# A nanobody against a Pseudomonadaceae helix-turn-helix protein

The target, a putative DNA-binding protein: MKAIRKHERLTQQEICELLEISISTWKKYEAAIIEMGLPPIMKICNHPRLKKYTLWLMTGDTAPDCGQISPL

The starting nanobody: QVQLVESGGGLVQAGGSLRLSCAASGSISSFNRYGWYRQAPGKERELVAAISRSGSTNYADSVKGRFTISRDNAKNTVYLQMNSLKPEDTAVYYCNFYQVTLSVDSVRYGEYWGKGTPVTVSS

This is the structural model for those sequences.
């Protein structure tokens, strides 16, 4: 989660506004090596700005020729 | 917890070659992506090369044709063969493994970094 936010150069408040997630919930996602439920993952994968990380987020793969990148 | 240890760095003259190794303390077959990154003094860390579990590779434009990433699951090791080295390749090189574990309704993420191995390419 932090890697995506940093690569996009967003504050915690800004990414929370994009994803409609509370800042307290988002801070929990960033603070731990965490297990995430599907609803917040789907918010990232369906977001027009963040969907470019979907392949990496779910599989670790990238496909730059198809616009799928790593935030690392 | 898997521990990653890089080796094979050092001082080499321009045009020379080095082979970096990233040895894992356990099986590497369950990871999804295996990568080498580098960071020069005063610069941001950048991707050098990555290989997926399926064998797909990705290289930075600056190293294409000179560097080759490979992995050996039997030895739990990922390699970076660096040929035709240039002074601009001088950096600390880090290996990174990324893991995605799926459950019924959740996902667990693992991100592992080595401590780095310095590479200096003299002119």
């Amino acid at each position: 989660m932090k890697a995506i936010r940093k690569h996009e150069r967003l504050t915690q408040q800004e990414i929370c506004e994009l994803l409609e997630i509370s800042i307290s919930t988002w801070k929990k996602y960033e603070a731990a090596i965490i297990e995430m439920g599907l609803p917040p993952i789907m918010k990232i994968c369906n977001h027009p700005r963040l969907k470019k990380y979907t392949l990496w987020l779910m599989t670790g793969d990238t496909a730059p020729d198809c616009g799928q990148i790593s935030p690392l | 917890q898997v521990q990653l240890v890089e080796s094979g760095g050092g001082l080499v003259q321009a045009g020379g070659s080095l082979r970096l190794s990233c040895a894992a303390s356990g099986s590497i077959s369950s990871f999804n992506r295996y990568g080498w990154y580098r960071q020069a003094p005063g610069k941001e860390r950048e991707l050098v090369a990555a290989i997926s579990r399926s064998g797909s590779t990705n290289y930075a434009d600056s190293v294409k044709g000179r560097f080759t990433i490979s992995r050996d699951n039997a030895k739990n090791t990922v390699y970076l063969q660096m040929n035709s080295l240039k002074p601009e390749d001088t950096a600390v090189y880090y290996c990174n493994f990324y893991q995605v574990t799926l459950s019924v309704d959740s996902v667990r993420y693992g991100e592992y970094w080595g401590k780095g191995t310095p590479v200096t390419v003299s002119s």

The target site includes a strand (I33 to M36), helical residues L38, I41 and W56 to T59, and loop residues including M1, A32, G60, D61 and L72. Numbering is sequential along each chain, without an antibody scheme, and all mutations are in the nanobody. Every structure and change in binding is computed, not measured.

## CDR3 and the neighbouring loops

Candidate 1 changes R to Q at position 33 (CDR1), and Y to F at 109 and E to L at 111 (CDR3). R33 rests on target G60, Y109 on target M1, M36 and L57, and E111 grazes target L72. Do these mutations reduce predicted affinity?

Result: No, they raise it greatly, and this becomes the current lead. F109 adds target I34, I41 and M58, L111 packs on target L72, and the two form backbone hydrogen bonds with target I34 and A32, respectively. Q33 bonds to target G60's backbone. Better nonpolar packing plausibly contributes, though the credit is shared.

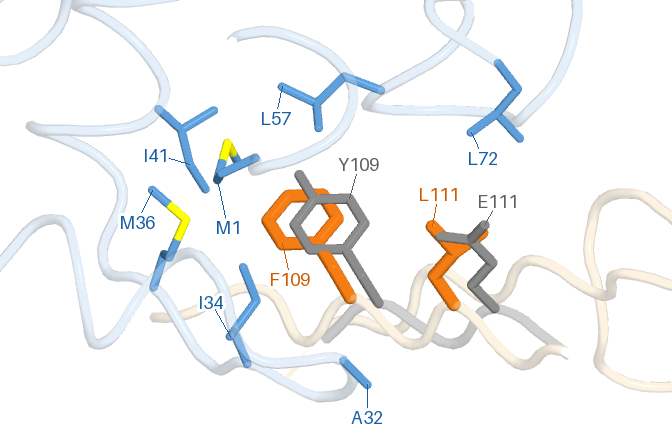
Y to F at 109 and E to L at 111 near target I34, M36 and L72, with old side chains gray, new ones orange and target residues blue. In every panel, a dashed line is a polar contact in that particular model; the text goes by what most predictions agree on, which may be fewer bonds.

Candidate 2 changes N to G at 32 (CDR1), and Y to L at 98 and Y to H at 112 (CDR3). These residues respectively graze target T59, cover target W56, L57 and G60, and touch target I33. With only these differences, would predicted binding stay the same?

Result: No, it would fall sharply, and no reliable complex emerges. Losing Y98's broad ring may matter, but no mutation is isolated.

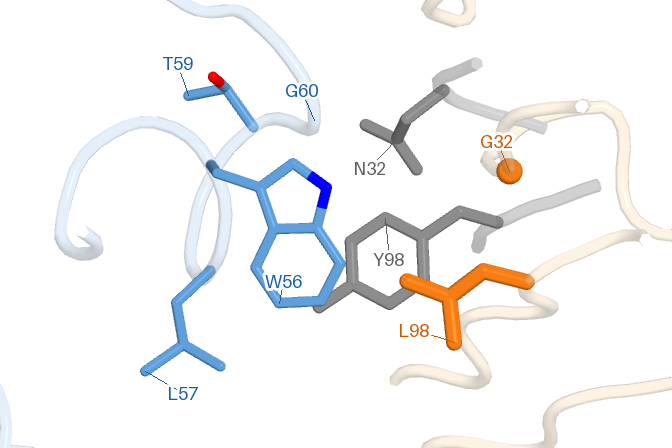
Y to L at 98 and N to G at 32, with target W56, L57, T59 and G60.

Candidate 3 changes V to W at 107 in CDR3. The valine packs on target I41 and M58 and pairs backbones with target M36. Claim: candidate and lead are predicted to bind about equally. True or false?

Result: False; the candidate fares far worse. W107 keeps those contacts and adds target G37, but F109 loses its bond to target I34. The bulky ring probably displaces the loop.

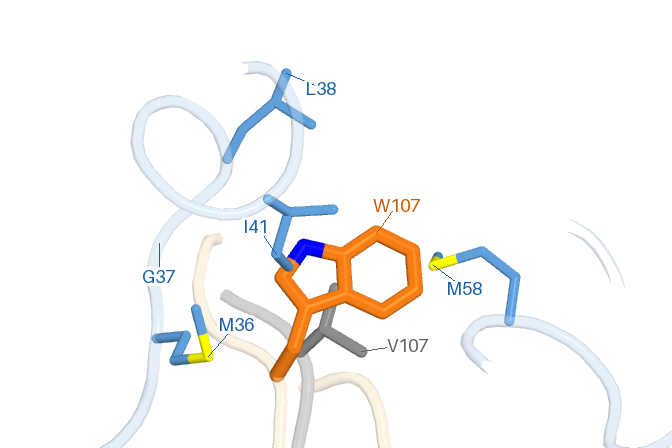
V to W at 107, beside target M36, G37, I41 and M58.

Candidate 4 changes S to K at 52 in CDR2, which grazes target D61, and Y to W at 98, which hydrogen-bonds to target L57's backbone. How does it compare with the lead?

Result: It is predicted to bind much worse, although K52 forms a salt bridge with target D61. W98 keeps the packing but bonds to target W56's backbone instead. The contacts do not explain the drop.

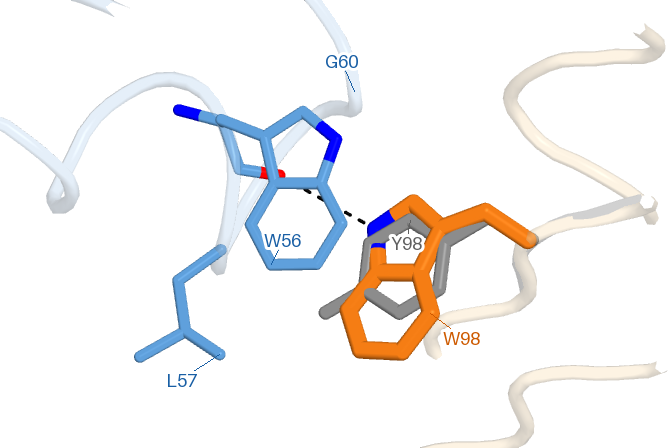
Y to W at 98, against target W56, L57 and G60.

Candidate 5 changes D to L at 105, F to L at 109 and Y to H at 112, all in CDR3. D105 skims target G37 and L38, F109 fills the hydrophobic patch around target M36, and Y112 touches target I33. State whether this is favourable for predicted binding.

Result: Strongly unfavourable, with no dependable pose. Leucine may underfill the patch, though the other mutations could contribute.

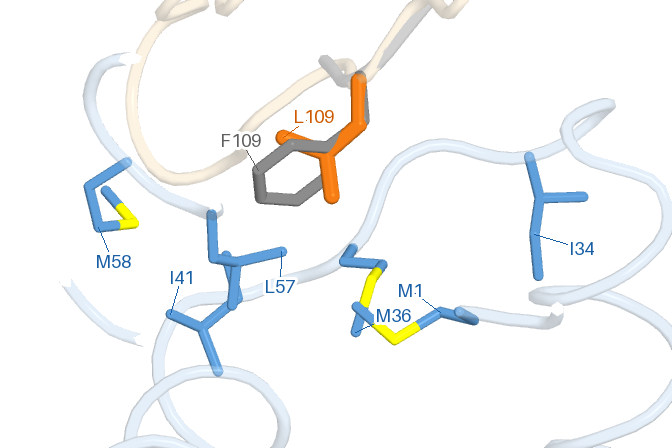
F to L at 109, among target I34, M36, I41 and L57.

Candidate 6 changes V to G at 107, the residue against target I41 and M58. What is the predicted binding outcome?

Result: A reduction. The backbone bond to target M36 survives, but the side-chain packing disappears. Together with the tryptophan result, this suggests a spot suited to a compact hydrophobic group.

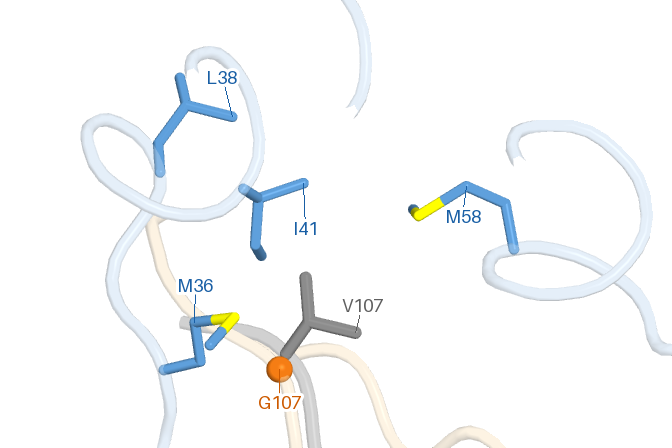
V to G at 107, near target M36, I41 and M58.

Candidate 7 changes S to T at 106, a CDR3 residue hydrogen-bonded to target E35, and Y to W at 112, against target I33. Does this reduce predicted affinity?

Result: Yes. T106 keeps the bond and adds target M36, but W112 finds no stable contact and V107 leaves target M58. Either larger side chain might disturb the loop.

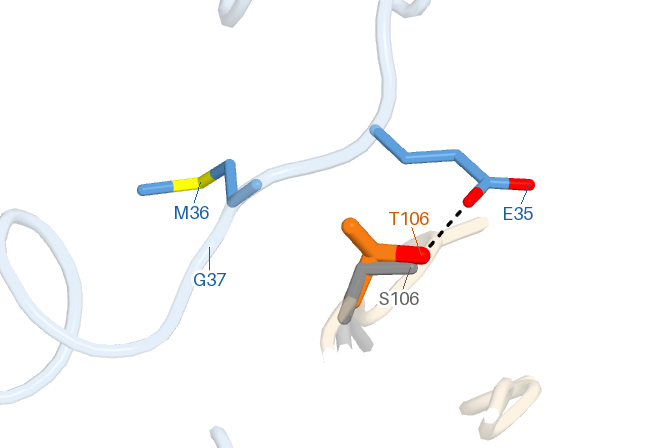
S to T at 106, beside target E35, M36 and G37.

Candidate 8 changes N to F at 96 and D to I at 105 in CDR3. N96 only brushes target L72, and D105 target G37 and L38. If nothing else differed, would predicted binding hold steady?

Result: No, it would decrease greatly. F96 packs on target L72, I105 remains peripheral, and binder Q1 and R108 leave target I33. These shifts offer no clear explanation.

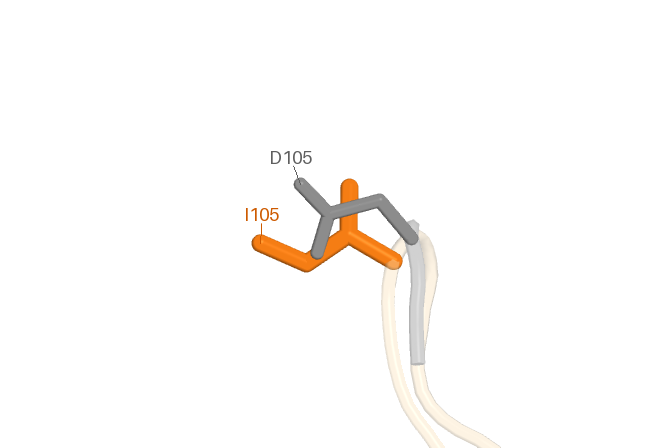
D to I at 105, with no target residue close enough to draw.

Candidate 9 changes Y to G at 98 and F to L at 109, two rings that both touch target L57. Claim: predicted binding roughly matches the lead's. True or false?

Result: False; it is far worse, and the nanobody cannot be placed with confidence. Removing both rings probably strips away much of the hydrophobic core.

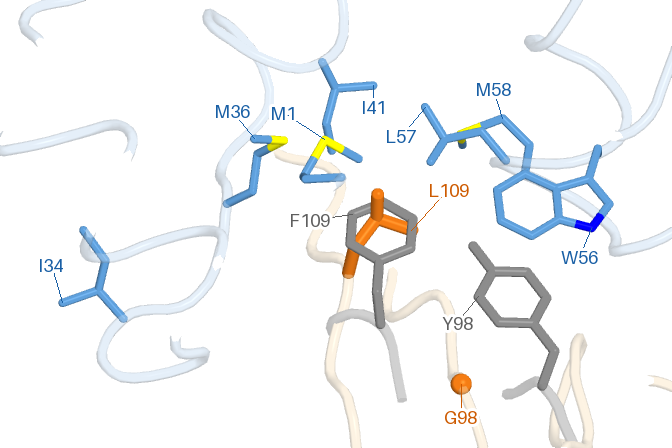
F to L at 109 and Y to G at 98, around target M36, W56, L57 and M58.

## Around the CDR3 core

Candidate 10 changes Q back to R at 33, which packs on and bonds to target G60, and L to Y at 102, a CDR3 residue without a lasting contact. How does it compare with the lead?

Result: It is predicted to bind better and becomes the current lead. R33 keeps the same contacts, while Y102 packs on target M58 and hydrogen-bonds to its backbone. That added reach is a plausible cause, though neither mutation is tested alone.

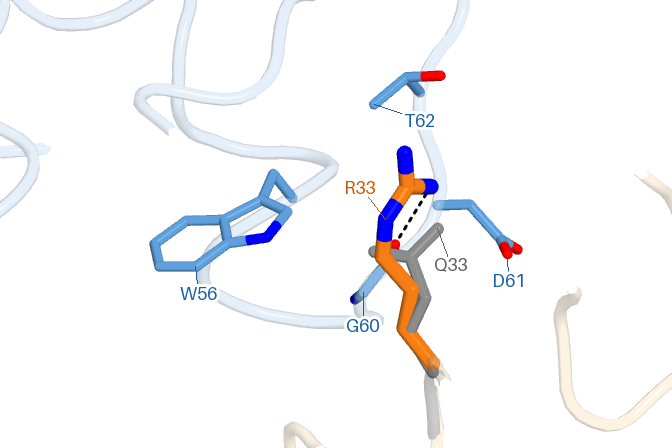
Q to R at 33, near target W56, G60, D61 and T62.

Candidate 11 changes L to D at 111, which packs on target L72 and pairs backbones with target A32. State whether this is favourable for predicted binding.

Result: Very unfavourable. D111 scarcely reaches target L72, and the backbone bonds to target A32 and I34 both go, despite a new salt bridge from binder E44 to target R9. A charge seems ill suited to this nonpolar neighbour.

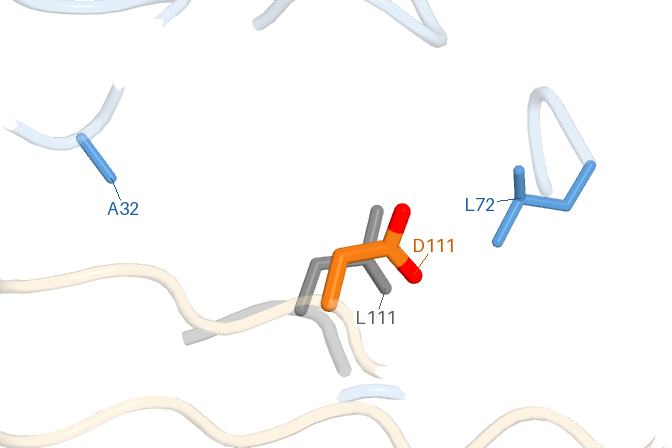
L to D at 111, with target A32 and L72.

Candidate 12 changes V to N at 107 and F to V at 109, both packed against target I41 and M58. What is the predicted outcome?

Result: A large reduction, without a trustworthy pose. A polar amide and a smaller side chain probably leave the hydrophobic patch poorly covered.

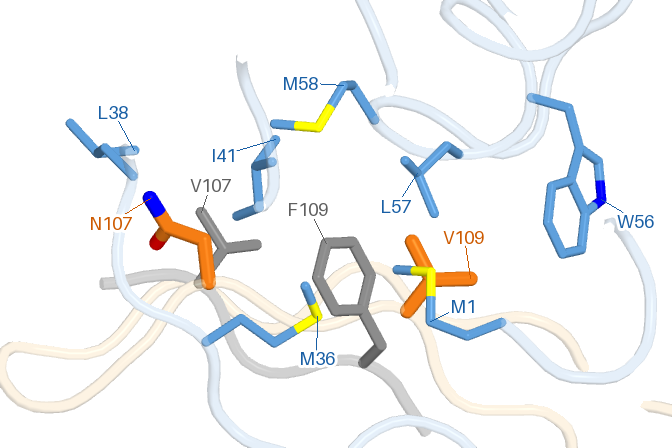
F to V at 109 and V to N at 107, laid onto the earlier design's pose near target M36, I41 and M58.

Candidate 13 changes S to T at 52, which lightly touches target D61. Does this reduce predicted affinity?

Result: No, it raises it, and this candidate takes over as the current lead. T52 touches target D61 just as lightly, so contacts do not account for the gain. Its branched side chain might steady CDR2.

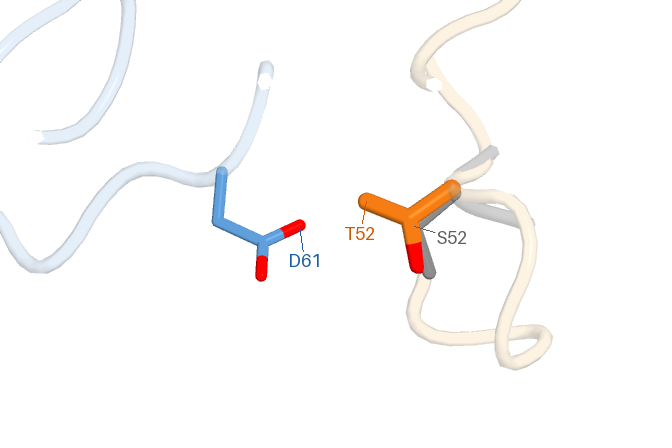
S to T at 52, next to target D61.

## Along the target's strand and helices

Candidate 14 changes S to D at 106, the hydrogen-bond partner of target E35. Were this the only difference, would predicted binding remain the same?

Result: No, it would drop steeply. That bond is lost, as are the backbone bonds to target I34 and A32, though binder R108 gains a salt bridge with target E35. Repulsion between the two acids likely pushes the loop out of place.

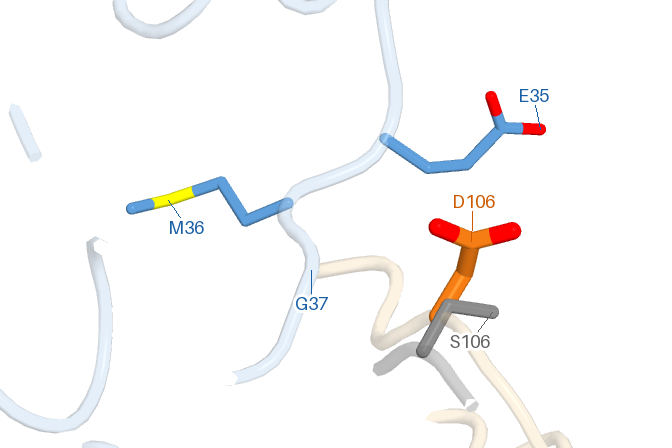
S to D at 106, beside target E35, M36 and G37.

Candidate 15 changes F to M at 109, in the hydrophobic patch, and Y to K at 112, against target I33. Claim: candidate and lead have similar predicted binding. True or false?

Result: False; the candidate is much worse. M109 retains only target M36 and L57, and K112 makes no consistent contact. Flexible chains appear to replace these flat rings poorly, though their effects cannot be separated.

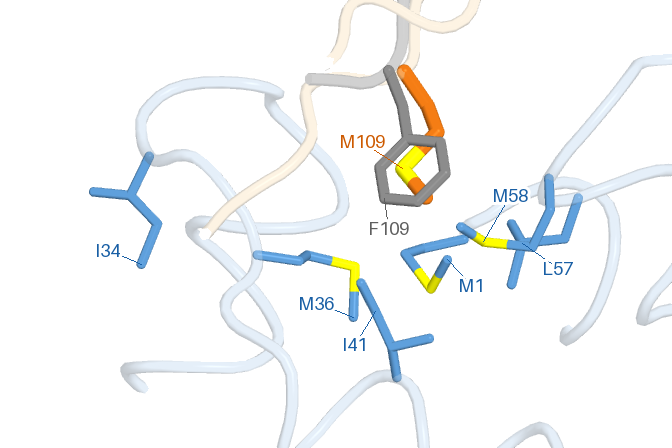
F to M at 109, among target I34, M36, I41 and L57.

Candidate 16 changes N to L at 32, which in this lead packs on target T59 and hydrogen-bonds to its backbone. How does it compare?

Result: It is predicted to bind far worse. L32 still packs but lacks the amide needed for that bond, the likely cause. Binder V100 also leaves target M58.

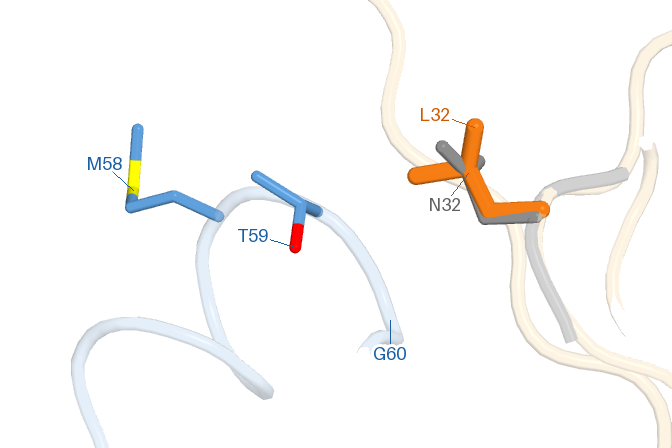
N to L at 32, near target M58, T59 and G60.

Candidate 17 changes F back to Y at 109, whose contacts include target L57 and M58. State whether this is favourable for predicted binding.

Result: Unfavourable. Y109 hydrogen-bonds to target L57's backbone but loses target M58, and binder Y98 stops packing on target L57. The hydroxyl seems to cost more in fit than its bond repays.

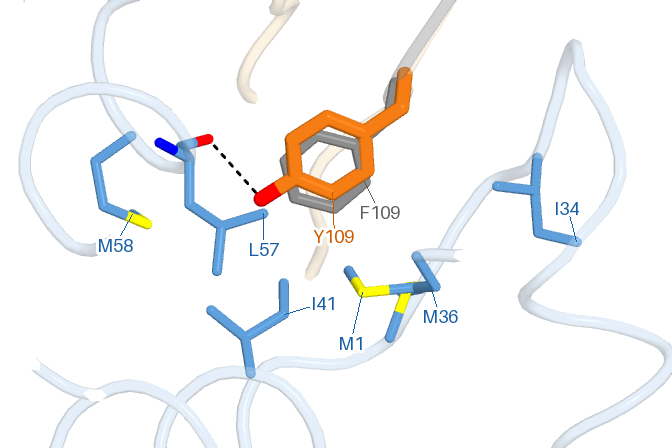
F to Y at 109, with target M36, I41, L57 and M58.

## What this target wants

Candidate 13 is the best overall, predicted to bind far better than the start in a confidently modelled complex. It carries T52, Y102, F109 and L111.

Its sequence: QVQLVESGGGLVQAGGSLRLSCAASGSISSFNRYGWYRQAPGKERELVAAITRSGSTNYADSVKGRFTISRDNAKNTVYLQMNSLKPEDTAVYYCNFYQVTYSVDSVRFGLYWGKGTPVTVSS

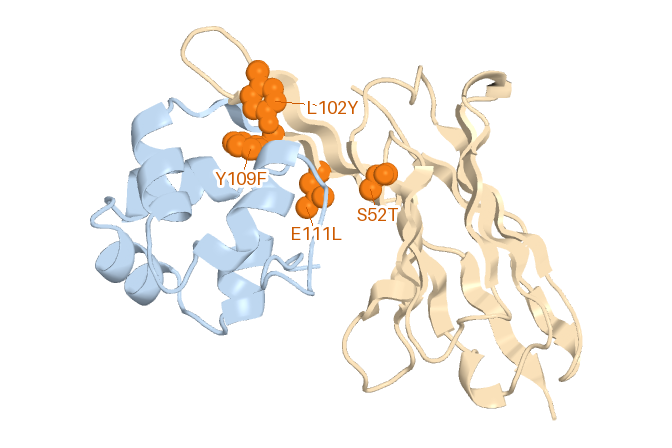
The final complex, target pale blue and nanobody pale orange, with side chains that differ from the start as orange spheres.

The predictions favor a CDR3 that pairs backbones with target A32, I34 and M36 while covering the adjacent hydrophobic surface. That calls for phenylalanine at binder position 109, a compact valine at 107 and a nonpolar leucine at 111. They also favor a small hydroxyl at 106 facing target E35, asparagine at 32 for target T59's backbone, and threonine at 52. Tyrosines at 98, 102 and 112 look worth keeping, though all were changed only alongside other mutations.

Avoid acids at 106 or 111, a very large or absent side chain at 107, and leucine at 32. An extra salt bridge or hydrogen bond alone is no assurance of better predicted binding.